# Antibody Substitutions Against an EfeO-Type Cupredoxin-Like Protein

The target was an EfeO-type cupredoxin-like domain-containing protein from Actinomycetes.

Target sequence: MTISDFAFSVPESVPAGAEISVTNNDSIGHTVTADSGDAFDVNVAPGATVTFAAPEKPGTYAFHCKPHPNMTSSLVVK

Starting antibody Fv, with heavy (HC) and light (LC) chains each numbered sequentially: VH: EVKLLESGGGLVKPGGSLKLSCTASGITLSEKLISWVRQIPEKRLEWVASINKNETTFYPDSVAGRFTISRDNVRNILYLQMSSLRSEDTALYYCARLLYPSYWGQGTLVTVSS VL: DIVMTQAAFSNPVTLGTSASISCRSTKSLAASNGKIILYWYLQKPGQSPQLLIYQGSGQSSGVPNRFSSSGSGTDFTLRISRVEAEDVGVYYCAQIKELPITFGGGTKLEIK

A model of the two together, with the target as the first chain:
Amino acid sequence: MTISDFAFSVPESVPAGAEISVTNNDSIGHTVTADSGDAFDVNVAPGATVTFAAPEKPGTYAFHCKPHPNMTSSLVVK
Amino acid sequence: EVKLLESGGGLVKPGGSLKLSCTASGITLSEKLISWVRQIPEKRLEWVASINKNETTFYPDSVAGRFTISRDNVRNILYLQMSSLRSEDTALYYCARLLYPSYWGQGTLVTVSS
Amino acid sequence: DIVMTQAAFSNPVTLGTSASISCRSTKSLAASNGKIILYWYLQKPGQSPQLLIYQGSGQSSGVPNRFSSSGSGTDFTLRISRVEAEDVGVYYCAQIKELPITFGGGTKLEIK
């Protein structure tokens, strides 16, 4: 997963429980925050790469960046 | 070399509409966060719209519902459709990439006056 | 909204000396890693704005290293060492940390 120009670029799908790498190519901080529940909430500092675990339950997980409304995407877990 | 060139500014009455264009070369607009920024002469800059590669749009409350940013990816042209114009919308309007690497056009003047 | 505040004028400076331009925000611009999310733009007379500093410290392409930015959370300074005649213009600070994107009112650099 990458972040560039206030946009997420997300793999078509990920395996349940897989380690997901998130690289923030912006000079601004972003988050990868699940819209509902607490499935994931990751801060990605400017220029940083962090990892988080994909949910164990298959499904489609909508997510957003907390400080930037409308910056949204979805993670497909299979 | 990156070039941004705005056009479509002019004189319009309050309540009127105007569509600005920004022609780009040396940069692919569909891959970047691109913005419109306005400047009241010799005064502050004000951000008015942005669009990202996914065509997600962003606006401040001052123009939300009145202005629409859009992009023609084939022609590499950015647009700003302005409606319900007010005297406070009078400004020089820049097409700009604000993030690094940053590029700005020369601006196009919009005057809203009776 | 995060309000960015600047004085309209700097203290006039002599060519070859240092100048400082202040900027203040109503909310912290620190990212989670401690980096300051602040941008500085210069608008020279009759020209469009140009980016000088991004992310609080990164210099835009072609910007001399005599331009530097420092600060903490809500108080920031652009420092120009060895001021040259070509540095005349209006300096704007900006934050892109949160929407809406906001600019300071600009500070005009004056030469004695």

All structures and binding effects here came from computation, not experiment.

## Contacts across both chains

Trial 1 changed HC T to K at position 56 and F to I at 58, plus LC K to N at 35 and K to L at 97. HC T56 and F58 had packed against target N70, LC K35 had grazed target P46, and LC K97's backbone had hydrogen-bonded to target H68. Predicted affinity decreased from the baseline, initially the starting design. No reliable pose emerged to single out a cause.

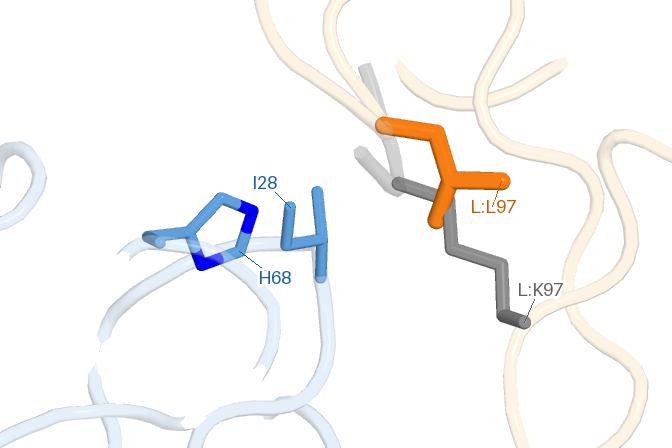
LC K to L at position 97 near target I28 and H68, with the old side chain gray, the new one orange and target residues blue. Throughout, dashed lines are the polar contacts of just the one model drawn; the discussion ignores those that don't recur across predictions.

Trial 2 changed HC L to E at position 33, T to I at 56, F to W at 58 and L to P at 99. The old residues had touched target D5 and F6 (L33), N70 (T56, F58) and F6 (L99). The variant was expected to be a weaker binder, and its placement was uncertain. Acidic HC E33 might have repelled target D5, among other possibilities.

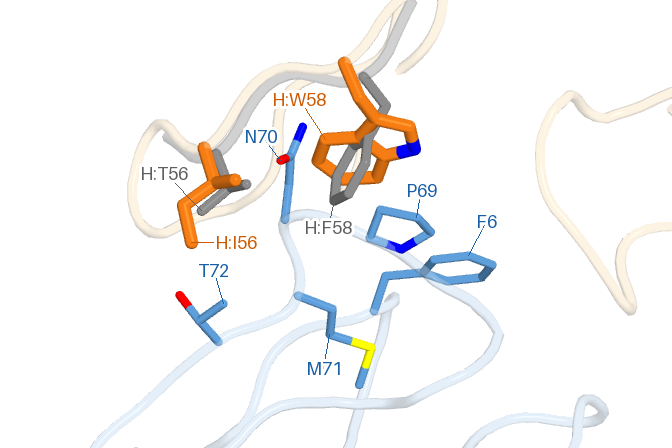
HC F to W at position 58 and T to I at 56, overlaid on the earlier pose near target N70.

Trial 3 changed HC N to D at position 52 and T to I at 57, plus LC Q to D at 55 and L to Y at 99. HC N52 and T57 had hydrogen-bonded to target F6 and N70, respectively; LC Q55 had rested on target S27 and P46, and LC L99 on target H68. Predicted affinity decreased, with no dependable pose to explain why.

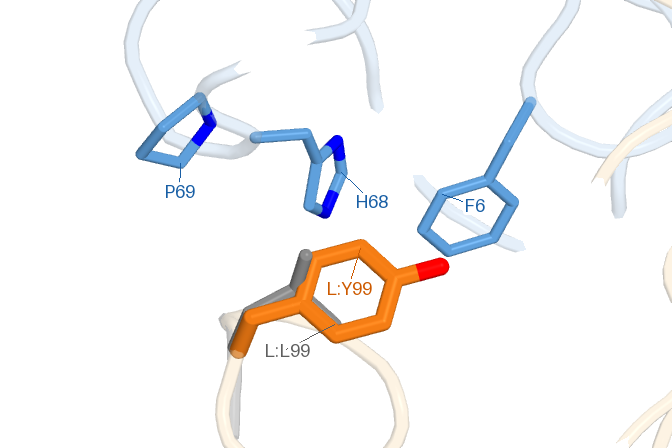
LC L to Y at position 99, overlaid on the earlier pose near target F6, H68 and P69.

Trial 4 changed HC F to Y at position 58, against target N70, and LC N to Y at 33, against target A45. A weaker binder was predicted, without a settled pose. Both side chains grew, so either might have crowded its site.

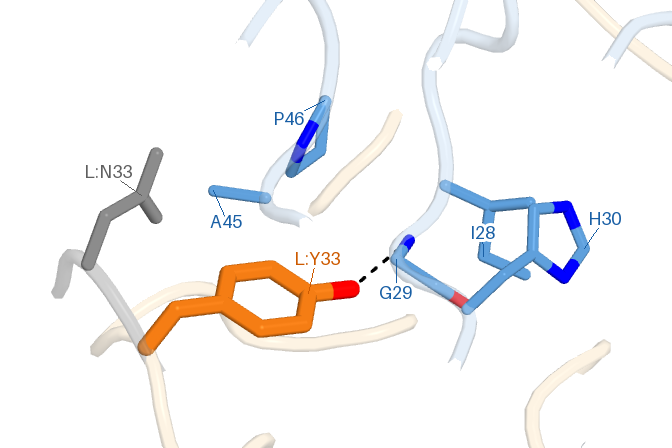
LC N to Y at position 33 near target A45 and P46.

## The rim and the contacts around target D5

Trial 5 changed LC K to L at position 35 and E to K at 98, which had brushed target P46 and target P67 and H68, respectively. Predicted affinity decreased. The pose was unresolved, and such faint contacts offered little explanation.

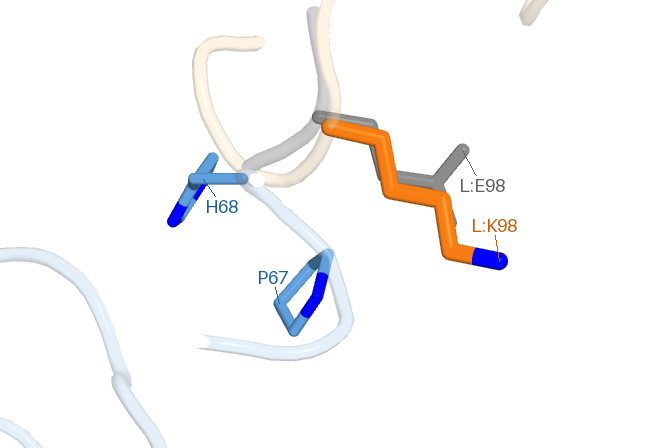
LC E to K at position 98 near target P67 and H68.

Trial 6 changed HC K to N at position 53 and R to S at 97. K53 had touched target A7 and hydrogen-bonded to target S9, while R97 had formed a salt bridge with target D5. The variant was expected to be a weaker binder and could not be placed reliably. Short, neutral serine cannot sustain that salt bridge, though either substitution could have been responsible.

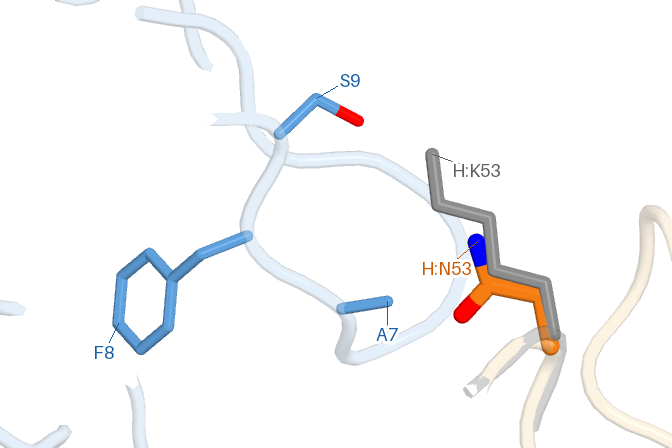
HC K to N at position 53, overlaid on the earlier pose near target A7, F8 and S9.

Trial 7 changed only HC K to I at position 32, in marginal contact with target D5. Predicted affinity decreased, again without a trustworthy pose. Lysine's positive charge may have complemented the aspartate even with little direct contact.

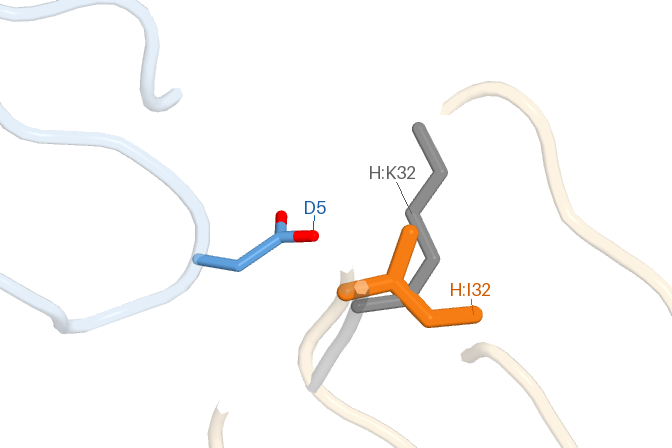
HC K to I at position 32 near target D5.

## The heavy-chain loops facing target N70 and F6

Trial 8 changed HC T to Q at position 56, which had packed against target N70. Predicted affinity increased greatly, and this variant became the baseline. HC Q56 hydrogen-bonded to target T72, including its backbone. Elsewhere, HC N52 gained packing on target F6, and LC L99 gained a backbone hydrogen bond with target P67. Glutamine reaches farther than threonine, and its amide both donates and accepts hydrogen bonds, which probably suited this strand.

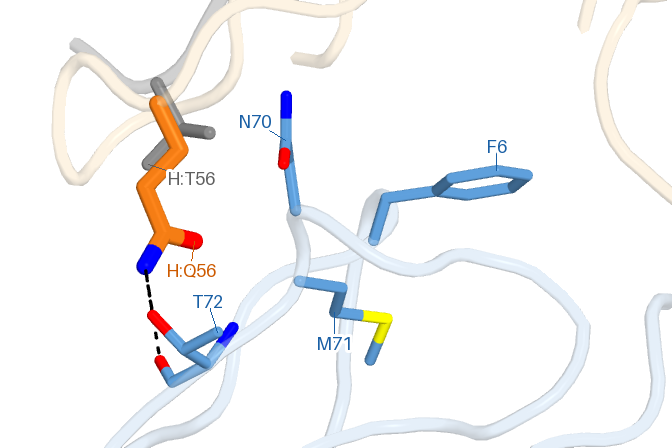
HC T to Q at position 56 near target N70, M71 and T72.

Trial 9 changed HC L to R at position 99, which lay against target F6 and I28. The result was expected to be a much weaker binder. No convincing pose remained, but a long, charged side chain was probably a poor match for these hydrophobic neighbors.

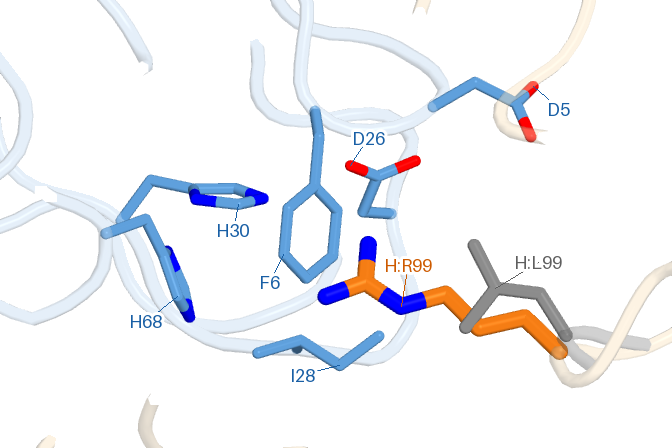
HC L to R at position 99, overlaid on the earlier pose near target F6 and I28.

Trial 10 changed HC F to V at position 58, against target N70 and M71, and LC N to R at 33, against target A45. Predicted affinity decreased sharply, leaving the pose uncertain. Valine offers less packing surface than phenylalanine, but larger rings had also fared poorly, and neither position was ever changed alone.

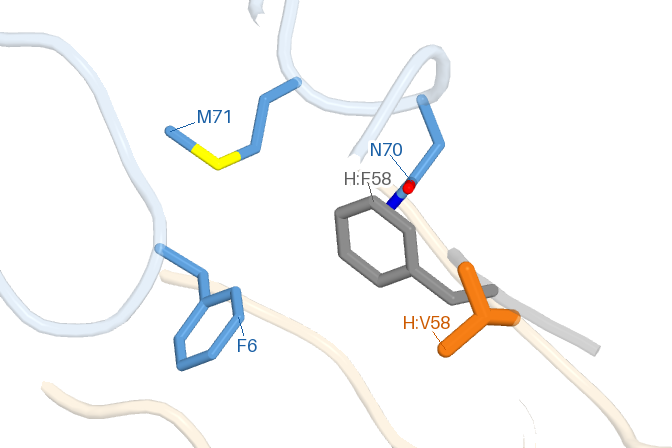
HC F to V at position 58 near target F6, N70 and M71.

## The light-chain loops facing target G29 and H68

Trial 11 changed LC A to E at position 31, which had touched target P46, and S to N at 57, which had no persistent target contact. A stronger binder was predicted, and both substitutions joined the baseline. LC E31 kept the P46 contact and hydrogen-bonded to the backbone of target G29, while HC L99 lost contact with target I28. LC N57 stayed clear of the target, making the new hydrogen bond the likelier, though unproven, explanation.

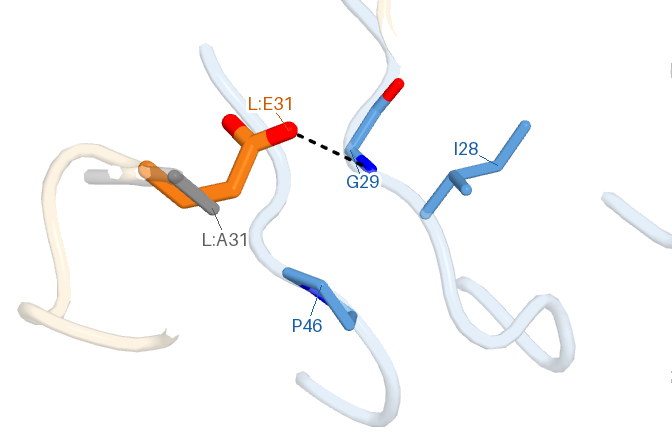
LC A to E at position 31 near target I28, G29 and P46.

Trial 12 changed LC I to D at position 96 and K to Y at 97. Both backbones had hydrogen-bonded to target H68, and I96 had packed against target F6 and I28. Predicted affinity decreased steeply. LC D96 bonded to target S27 instead, and LC Y97 only skimmed target S27 and I28. Despite some new packing elsewhere, the H68 bonds vanished, as did LC E31's bond to target G29. Putting a charge against a hydrophobic patch may have shifted the interface.

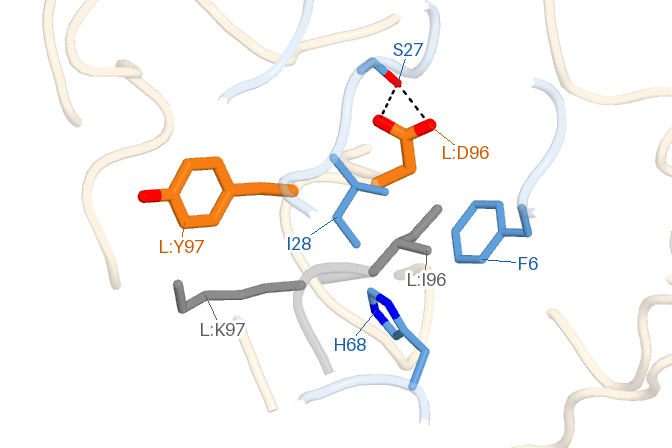
LC I to D at position 96 and K to Y at 97 near target F6, S27, I28 and H68.

## Contacts along the target's strands and loops

Trial 13 changed HC L to Y at position 33, which had packed against target D5 and F6 and bonded to D5 through its backbone. The variant was expected to be a weaker binder. Tyrosine kept those contacts and LC Q55 gained a hydrogen bond to target S27, but HC K53 lost its bond to target S9. The larger ring may have nudged the binder out of position.

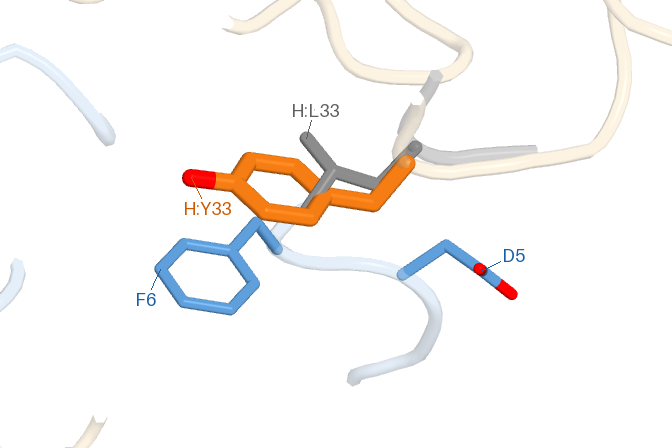
HC L to Y at position 33 near target D5 and F6.

Trial 14 changed LC E to N at position 31 and S to Y at 32, which had hydrogen-bonded to target G29 and N43, respectively. Predicted affinity was essentially unchanged, so the baseline stayed. Both bonds disappeared, but LC N31 still touched target P46, and LC Y32 spread over target G29, H30, T31, N43 and V44. Broader packing plausibly offset the lost bonds.

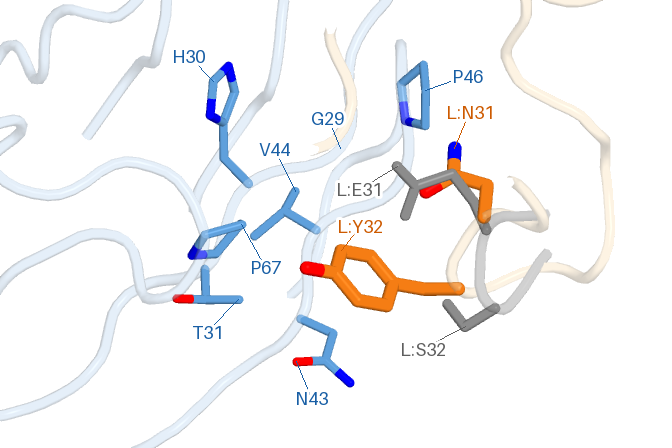
LC S to Y at position 32 and E to N at 31 near target G29, N43 and P46.

Trial 15 changed HC Q to T at position 56, where glutamine had bonded to target T72. A far weaker binder was predicted. Threonine returned to packing on target N70. Although the LC gained contacts with target S27 and P46, HC N52 lost packing on target F6 and A7, and HC N54 lost its bond to target F8. This reversal suggested that glutamine helped seat the whole loop.

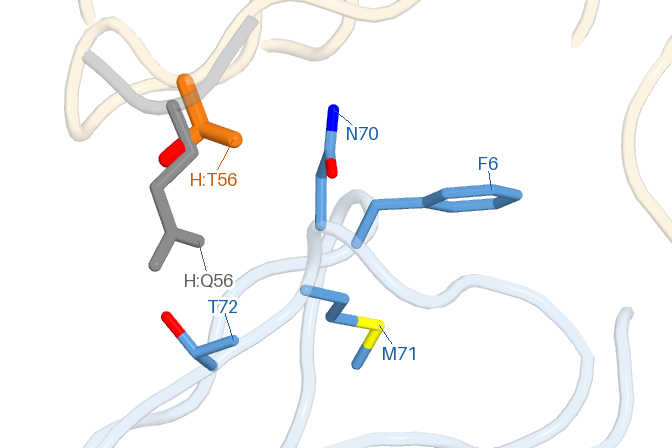
HC Q to T at position 56 near target N70, M71 and T72.

Trial 16 changed HC T to I at position 28 and N to H at 54, plus LC Y to V at 54 and K to Q at 97. HC T28 had no lasting target contact, HC N54 had bonded to target F8's backbone, LC Y54 had grazed target S27, and LC K97's backbone had bonded to target H68. Predicted affinity increased, and all four entered the baseline. HC H54 kept the F8 bond and added packing on target A7, LC Q97 kept the H68 bond, and HC I28 and LC V54 made no steady contact. LC S32 gained packing on target N43, while HC N52 and LC Q55 lost some packing. Histidine's ring may have helped, but its contribution was not isolated.

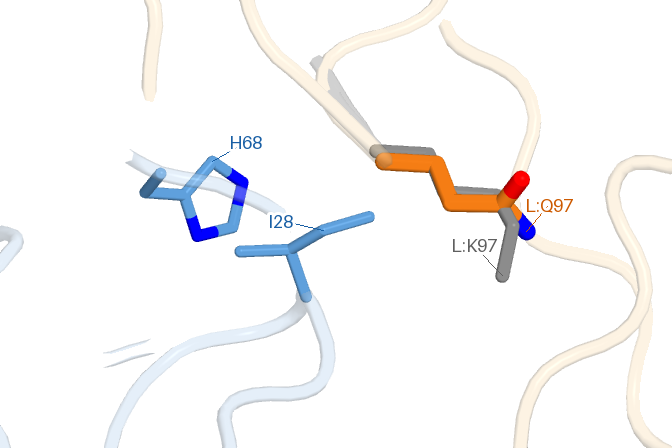
LC K to Q at position 97 near target I28 and H68.

## The whole interface

The best design came from trial 16, with a confidently modelled interface and much higher predicted affinity than the start. It carried HC I28, H54 and Q56, and LC E31, V54, N57 and Q97.

Final sequence: VH: EVKLLESGGGLVKPGGSLKLSCTASGIILSEKLISWVRQIPEKRLEWVASINKHEQTFYPDSVAGRFTISRDNVRNILYLQMSSLRSEDTALYYCARLLYPSYWGQGTLVTVSS VL: DIVMTQAAFSNPVTLGTSASISCRSTKSLAESNGKIILYWYLQKPGQSPQLLIVQGNGQSSGVPNRFSSSGSGTDFTLRISRVEAEDVGVYYCAQIQELPITFGGGTKLEIK

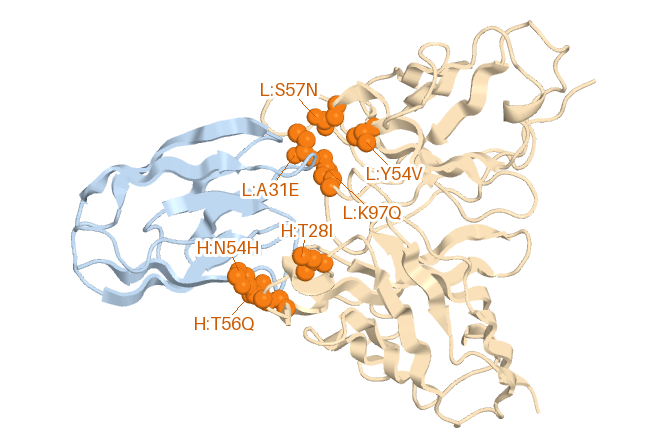
The final complex, with the target pale blue, the binder pale orange and side chains that differ from the start as orange spheres.

The predictions most clearly favored a long, neutral hydrogen-bonding side chain, glutamine, at HC 56 to reach target T72. Around target F6, they favored leucine at HC 33 and 99 and isoleucine at LC 96, although HC L99 was not among the final design's contacts. Beside target D5, they favored positive charge at HC 32 and probably HC 97.

Evidence from combined substitutions was less certain. It favored phenylalanine at HC 58 against target N70 and M71, histidine at HC 54 along target A7 and F8, and backbone hydrogen bonds from LC 96 and 97 to target H68. Near target G29, glutamate at LC 31 and the pairing of LC N31 with Y32 served about equally well.

The predictions argued against charged or bulkier residues around target F6, removing positive charge near target D5, and shortening HC Q56 to threonine.